The target, putative monovalent cation/H+ antiporter subunit D of Rickettsia canadensis (possibly a single domain): MGLIIDNSIFIALERGKINTKAWLNYDKAFISPITLIELLMVIDRVDNDNRRIKHLDFIEYVKSLFIILPFGIKEAYTYARIIHNLYEANIAISTHNLLIATTAITNNCKKLSKDSRARSVNSLF

The starting design, an 85-residue minibinder: MKKILKLAQEIGKAVDEGDVEKMKKLVGELVEEVKKEKKSSLELKIILPYVIGRFLKYEDKKKDDSADELIDDVFEVLREIKKRQ

In silico complex, binder last:
């Protein structure tokens, strides 16, 4: 039983549009390497060494709280199948969300999102 | 847990307003409420990094260290939650 976390959960939390009761059913949280990339990209834009160190410390805590799921060969095969099915179903989804959904599907995890198209991708598989 | 979620949302609002004294007050309340929790939970593992991330973003925008103490306070609580797994 696992939940994949991305920025959409933080945005929903900030806007007060999330039902945390749904989180009670999960013991483990996972993140995609896409989310880790986003955190790492911030470091290069920080112009102060002390703040850069705080960002690095934050990333280490995130890595310790969540299991980072790989995006390798299994995910590549899953991605190719999903995008084919989406084209046949005439469903549009961003590449960012498709990569995260692919990671979740490959590992039998759930992705909680306000984007109904991301939830629809999960239901196709 | 509802009170912790509400405090986190109010912290986000205080960050948007740039009200450092309100941030300090709310973080103190958040720390006390989290200390009352008996176990770590998935909610805390999401909420606490969210708060830290908001303060880091605030400092990056201001190009200062005005939220460092607040960040450290939330990190300490997060470290305590991790120990209780």
């Amino acid at each position: 039983m696992g939940l994949i976390i991305d920025n959409s959960i933080f945005i929903a939390l900030e806007r007060g549009k999330i039902n945390t009761k749904a989180w009670l059913n999960y013991d483990k949280a996972f993140i995609s390497p896409i989310t880790l990339i986003e955190l790492l990209m911030v470091i290069d834009r920080v112009d102060n060494d002390n703040r850069r160190i705080k960002h690095l410390d934050f990333i280490e805590y995130v890595k310790s709280l969540f299991i980072i799921l790989p995006f390798g060969i299994k995910e590549a095969y899953t991605y190719a199948r999903i995008i084919h099915n989406l084209y046949e179903a005439n469903i549009a989804i961003s590449t960012h969300n498709l990569l995260i959904a692919t990671t979740a599907i490959t590992n039998n995890c759930k992705k909680l999102s306000k984007d109904s198209r991301a939830r629809s991708v999960n239901s196709l598989f | 847990m509802k009170k912790i979620l509400k405090l986190a949302q109010e912290i986000g609002k205080a960050v948007d307003e740039g009200d450092v004294e309100k941030m300090k007050k709310l973080v103190g309340e958040l720390v006390e409420e989290v200390k009352k929790e008996k176990k770590s939970s998935l909610e805390l593992k999401i909420i606490l990094p969210y708060v830290i991330g908001r303060f880091l973003k605030y400092e990056d925008k201001k190009k200062d260290d005005s939220a460092d103490e607040l960040i450290d306070d939330v990190f300490e609580v997060l470290r305590e939650i991790k120990k209780r797994q």

The site is largely helical. Target Ile5, Phe10, Leu13, Trp23, Phe58, Tyr61 and Leu65 form a hydrophobic surface, accompanied by the target's charged Glu14, Asp47, Arg51 and Lys54. The binder meets it mainly with helices 3 and 4. All structures here are computed, and every binding outcome is a prediction from a modelled interface, not a measurement.

Each trial mutates the reference, the best design so far. Residues belong to the binder unless marked as the target's.

Introduce valine in place of Leu42, methionine in place of Ile46 and lysine in place of Arg79, and predicted binding declines. Met46 adds contact with target Ile9, but the shorter Val42 loses target Trp23 and Tyr26, and Lys79 lacks arginine's hydrogen bond to target Tyr61.

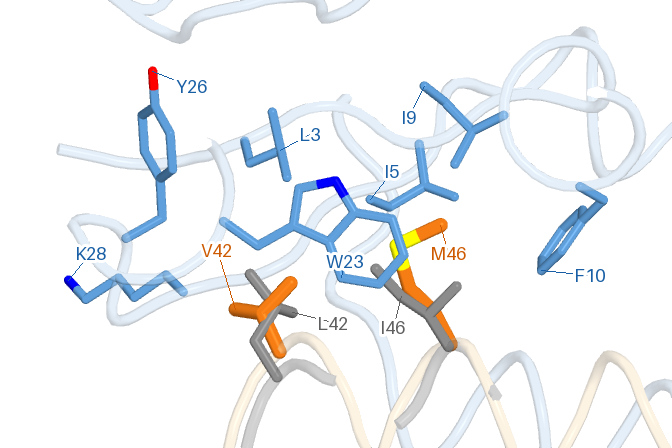
Met46 and Val42 with target Ile9, Trp23 and Tyr26; old side chains are gray, new ones orange and target residues blue. Only one of the repeated predictions is pictured each time, with dashes for its possible hydrogen bonds; some don't hold up in repeat predictions, and the text doesn't count them.

With lysine in place of Leu42, histidine in place of Asp60, phenylalanine in place of Asp68 and leucine in place of Phe75, predicted binding deteriorates sharply. No reliable bound arrangement emerges. Plausible costs include a charge beside target Trp23 and removal of Asp60's salt bridge to target Arg51.

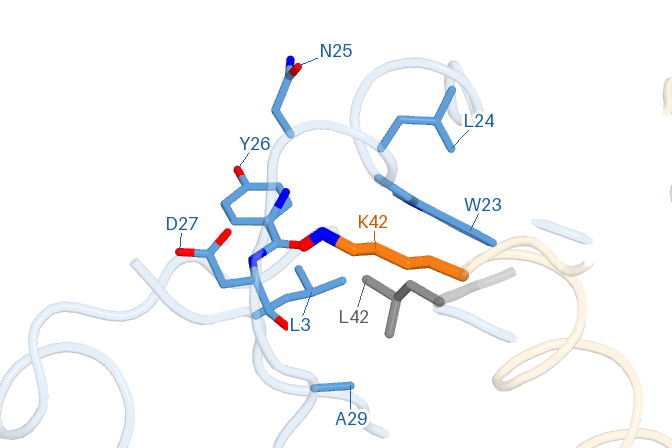
Lysine in place of Leu42, with target Trp23, Tyr26 and Ala29.

Given tyrosine in place of Lys45, glutamate in place of Asp64 and glutamine in place of Lys82, the binder is expected to bind far less strongly. Asp64's backbone hydrogen bond with target Arg51 and Lys82's bond to target Ser64 may suffer, but the complex is too uncertain to tell.

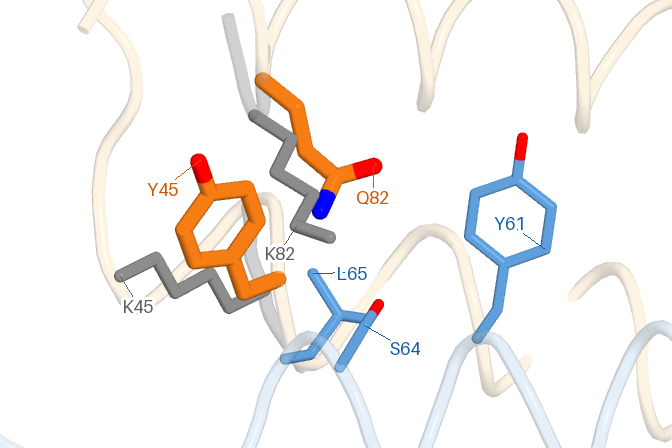
Gln82 and Tyr45 with target Tyr61, Ser64 and Leu65.

If leucine is put in place of Gly53, glutamine in place of Glu59, methionine in place of Leu78 and lysine in place of Arg79, predicted binding improves. On helix 3, Gly53 hardly reaches target Phe58, whereas leucine rests against target Phe10 and Phe58. Filling this hydrophobic gap is a likely contributor, though not isolated. All four mutations enter the reference.

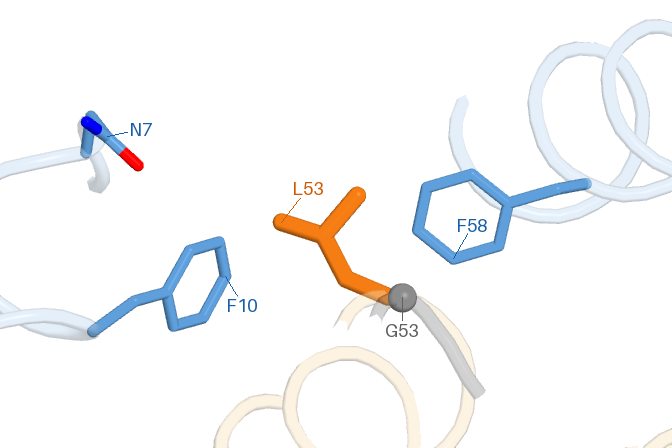
Leucine in place of Gly53, with target Phe10 and Phe58.

Introduce tyrosine in place of Glu43 and histidine in place of Leu56, and modelled binding falls steeply. Tyr43 adds contact with target Thr20, but His56 loses target Phe58, suggesting that a polar ring covers this aromatic surface less well than leucine.

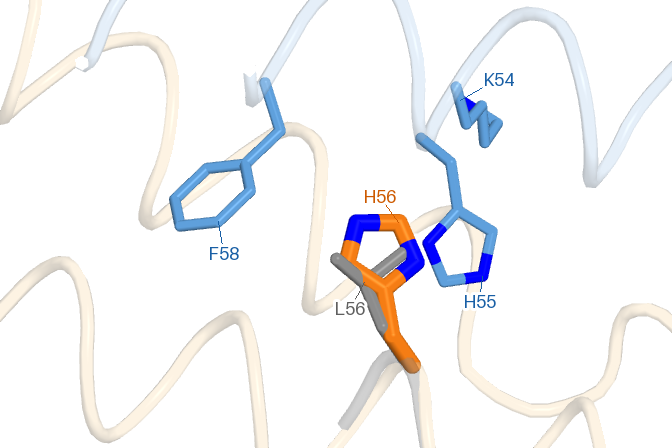
Histidine in place of Leu56, with target Lys54, His55 and Phe58.

With phenylalanine in place of Ile52, glutamate in place of Lys63, isoleucine in place of Asp65 and asparagine in place of Asp72, computed binding deteriorates greatly. Phe52 still meets target Phe58, but Leu56 no longer does. The salt bridges from Lys63 to target Asp47 and Asp72 to target Lys54 vanish, and a new one from Asp68 to target Lys54 apparently cannot compensate.

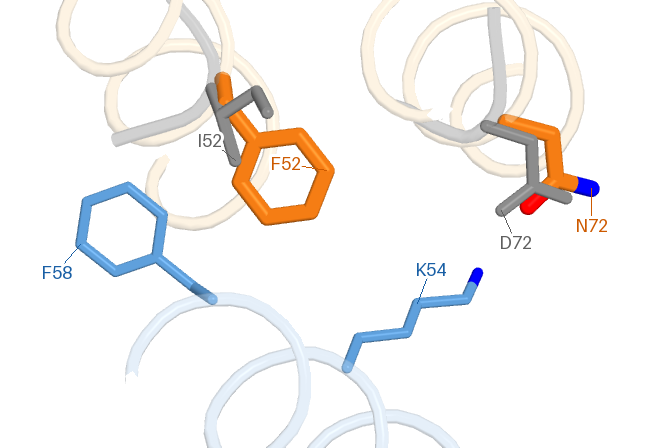
Phe52 and Asn72 with target Lys54 and Phe58.

Given glutamate in place of Asp60 and glutamine in place of Met78, the binder is predicted to bind about as strongly, and the reference stands. Glu60 keeps the salt bridge to target Arg51 while trading target His55 for target Val46. Gln78 still lies against target Tyr61, so both positions seem to allow some latitude.

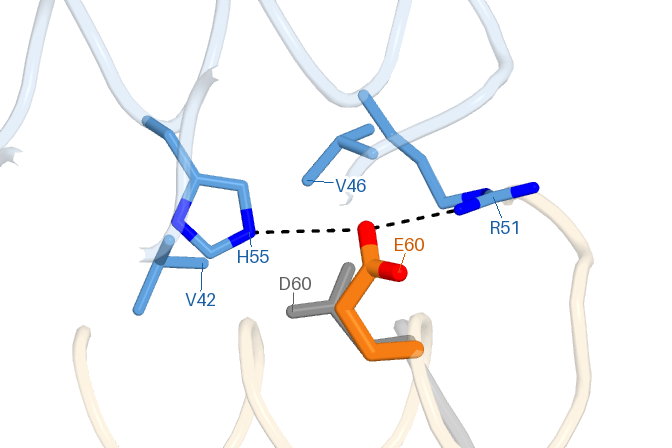
Glutamate in place of Asp60, with target Val46, Arg51 and His55.

If valine is put in place of Leu48, threonine in place of Pro49 and asparagine in place of Asp68, binding is expected to improve. Thr49 retains target Phe58, reaches target Phe10 and hydrogen-bonds to target Tyr61, which proline's side chain cannot do. This may help outweigh lost interactions, including Asp68's hydrogen bond to target Asn50 and Arg54's salt bridge to target Glu14. The design becomes the reference.

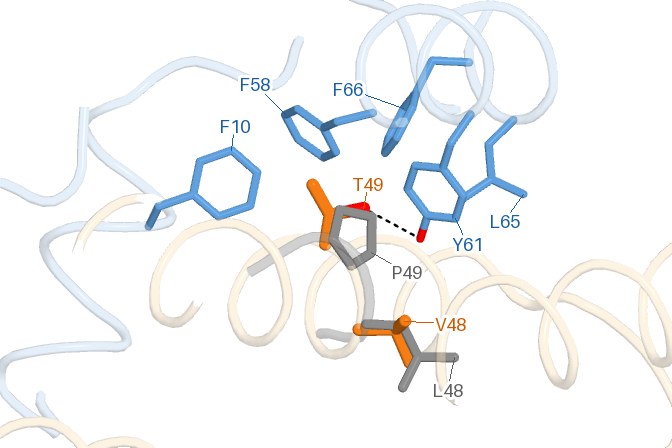
Thr49 and Val48 with target Phe10, Phe58 and Tyr61.

Introduce valine in place of Ile46, threonine in place of Leu56, serine in place of Asp64 and methionine in place of Asn68, and predicted binding drops sharply. The short Thr56 gives up leucine's contacts with target Lys54, His55 and Phe58. Target Arg51 also loses its bonds to positions 60 and 64, probably compounding the damage.

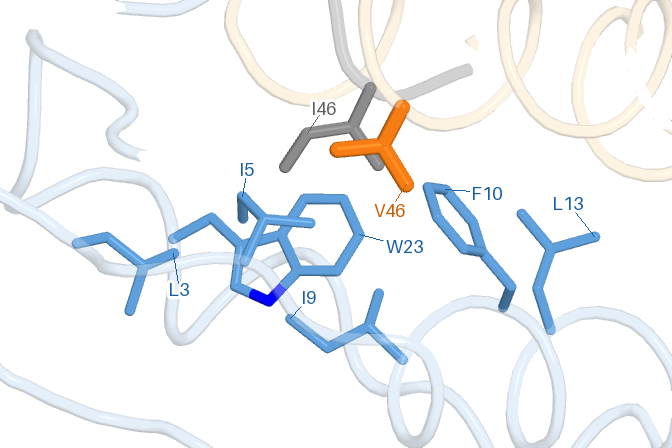
Valine in place of Ile46, with target Ile5, Phe10 and Trp23.

With glutamate in place of Arg54 and tyrosine in place of Lys61, modelled binding becomes much weaker. Binder position 61 makes no lasting contact either way. Glu54, however, sets a negative charge near target Glu14, making repulsion the likelier explanation.

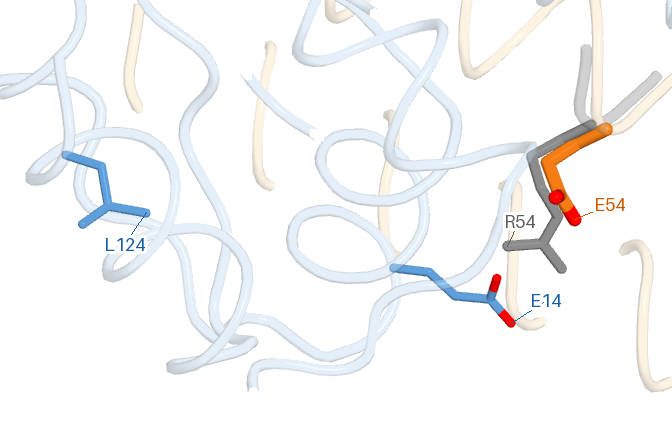
Glutamate in place of Arg54, with target Glu14 and Leu124.

Given methionine in place of Ile46 and leucine in place of Val48, the binder is predicted to bind more strongly, and both mutations join the reference. Flexible Met46 keeps target Ile5 and Trp23 and exchanges target Ile9 for target Phe66, while position 48 still only grazes target Tyr61. Met46 also appears in the unfavorable first trial, so its companions or surroundings presumably matter.

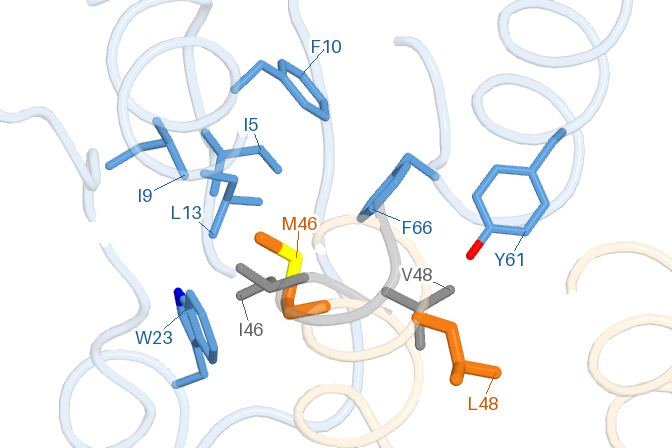
Met46 and Leu48 with target Ile5, Trp23, Tyr61 and Phe66.

If histidine is put in place of Lys45, tyrosine in place of Leu48 and methionine in place of Leu53, predicted binding is severely compromised. Met53 keeps leucine's partners, and Tyr48 stays peripheral. Hydrogen bonding to target Tyr61 passes from Thr49 to His45, and Met46 loses target Ile5, shifts that hardly explain so large a fall.

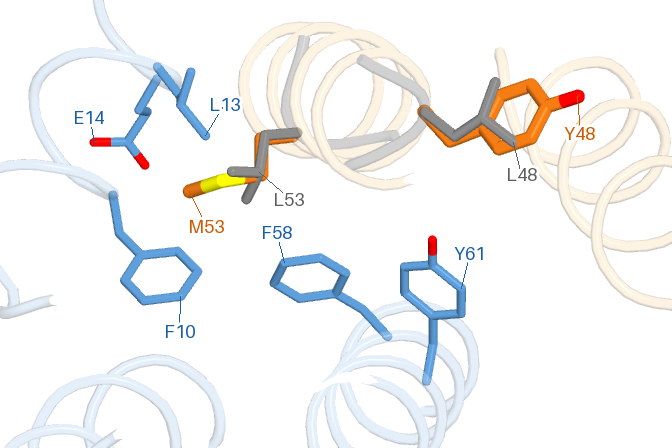
Met53 and Tyr48 with target Phe10, Phe58 and Tyr61.

Introduce valine in place of both Met46 and Tyr50, tyrosine in place of Lys57 and threonine in place of Phe75, and computed binding declines steeply. Val46 keeps methionine's partners, but Val50 exchanges target Gly16 and Ile18 for target Phe10, and Thr75 loses target Asp57 and Phe58. The smaller side chains probably cover the site less fully.

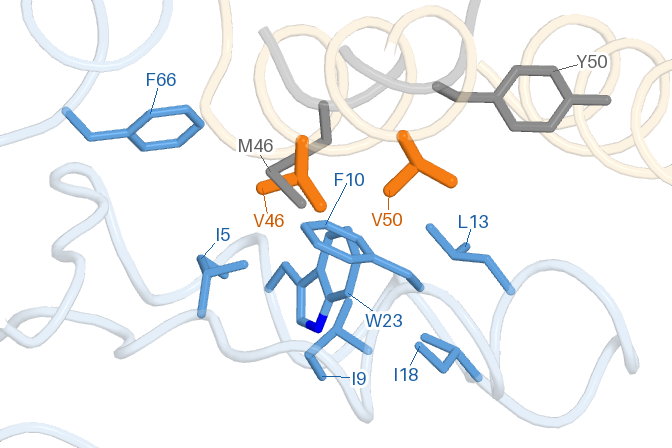
Binder Val46 and Val50 with target Phe10, Leu13, Ile18 and Trp23.

With glycine in place of Leu5 and glutamate in place of Lys45, predicted binding deteriorates greatly, and the binder cannot be placed reliably. Glycine removes a side chain touching target Ile18 and Thr20 and may loosen helix 1, while glutamate reverses the charge beside target Leu65.

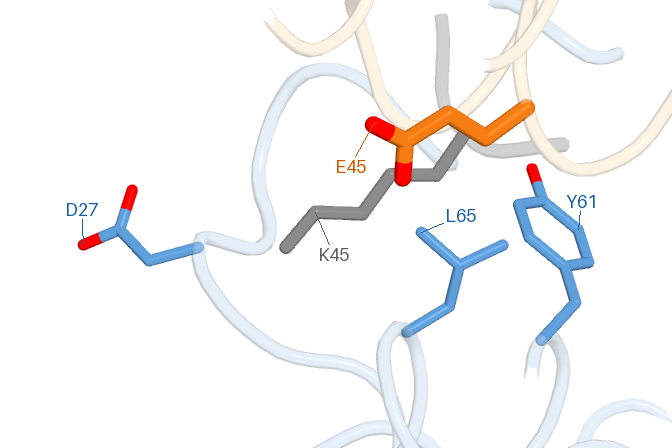
Glutamate in place of Lys45, with target Asp27, Tyr61 and Leu65.

Given proline in place of Ile47 and leucine in place of Ile71, the binder is expected to bind less strongly. Leu71 preserves contact with target Lys54, whereas Pro47 nearly lets go of target Ile18 and, lacking an amide hydrogen, may disturb helix 3.

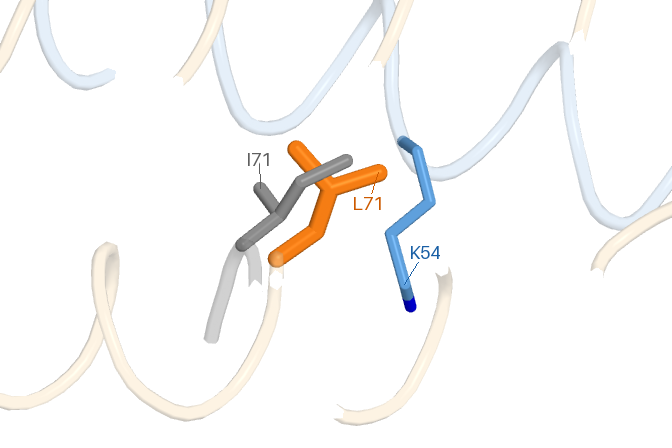
Leucine in place of Ile71, with target Lys54.

If valine is put in place of Leu42 and glycine in place of Ile52, modelled binding is compromised. Val42 again misses target Trp23, Gly52 surrenders close contact with target Phe58 and Tyr61, and Thr49 stops hydrogen-bonding to that tyrosine. Poorer coverage of the aromatic rings is a plausible cause.

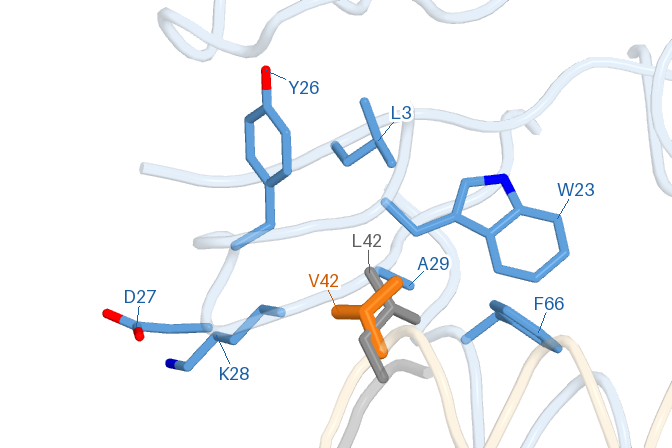
Valine in place of Leu42, with target Trp23, Tyr26 and Ala29.

Introduce phenylalanine in place of Met46, tyrosine in place of Ile47 and glutamate in place of Tyr50, and the result is a large predicted decline. Phe46 trades target Phe66 for target Leu13, while positions 5, 47 and 50 all lose target Ile18. Glu50 also brings a presumably unwelcome charge against target Leu13.

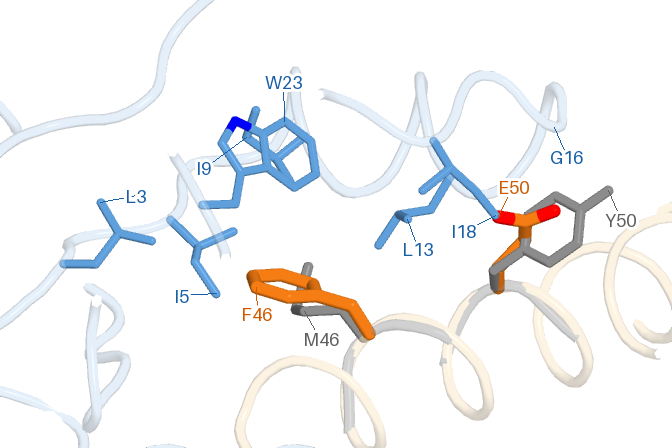
Phe46 and Glu50 with target Leu13, Ile18 and Trp23.

The best design, from the eleventh trial, is predicted to bind far more strongly than the start. It carries Met46, Thr49, Leu53, Gln59, Asn68, Met78 and Lys79, with the original Leu48 restored.

Its sequence: MKKILKLAQEIGKAVDEGDVEKMKKLVGELVEEVKKEKKSSLELKMILTYVILRFLKYQDKKKDDSANELIDDVFEVMKEIKKRQ

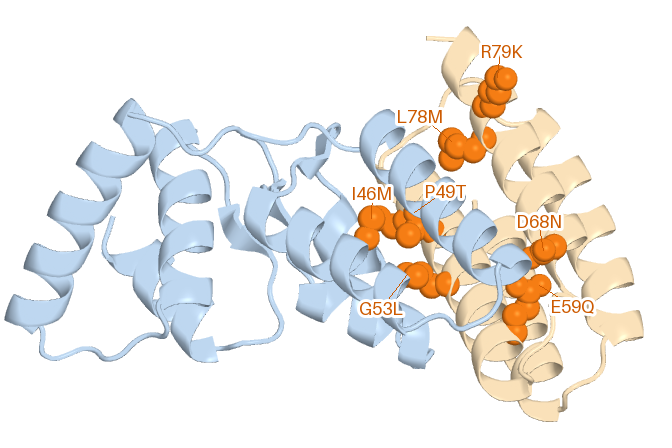
The final complex, target pale blue and binder pale orange, with side chains that differ from the start as orange spheres.

Because mutations always come in groups, individual preferences are inferences. The predictions favor a well-filled hydrophobic face on helix 3: Leu42 and Met46 against target Trp23, Ile47 and Tyr50 against target Ile18, and Ile52, Leu53 and Leu56 around target Phe58, joined by the aromatic Phe75 of helix 4. Position 49 suits a small side chain that can both pack and hydrogen-bond to target Tyr61.

Around this core, they favor complementary charges: acids at 60 and 72 for target Arg51 and Lys54, lysine at 63 for target Asp47, and arginine at 54 near target Glu14. They disfavor designs that replace Lys45, shrink the core side chains or make them polar, bring glycine or proline into the contacting helices, or set an acid beside target Glu14.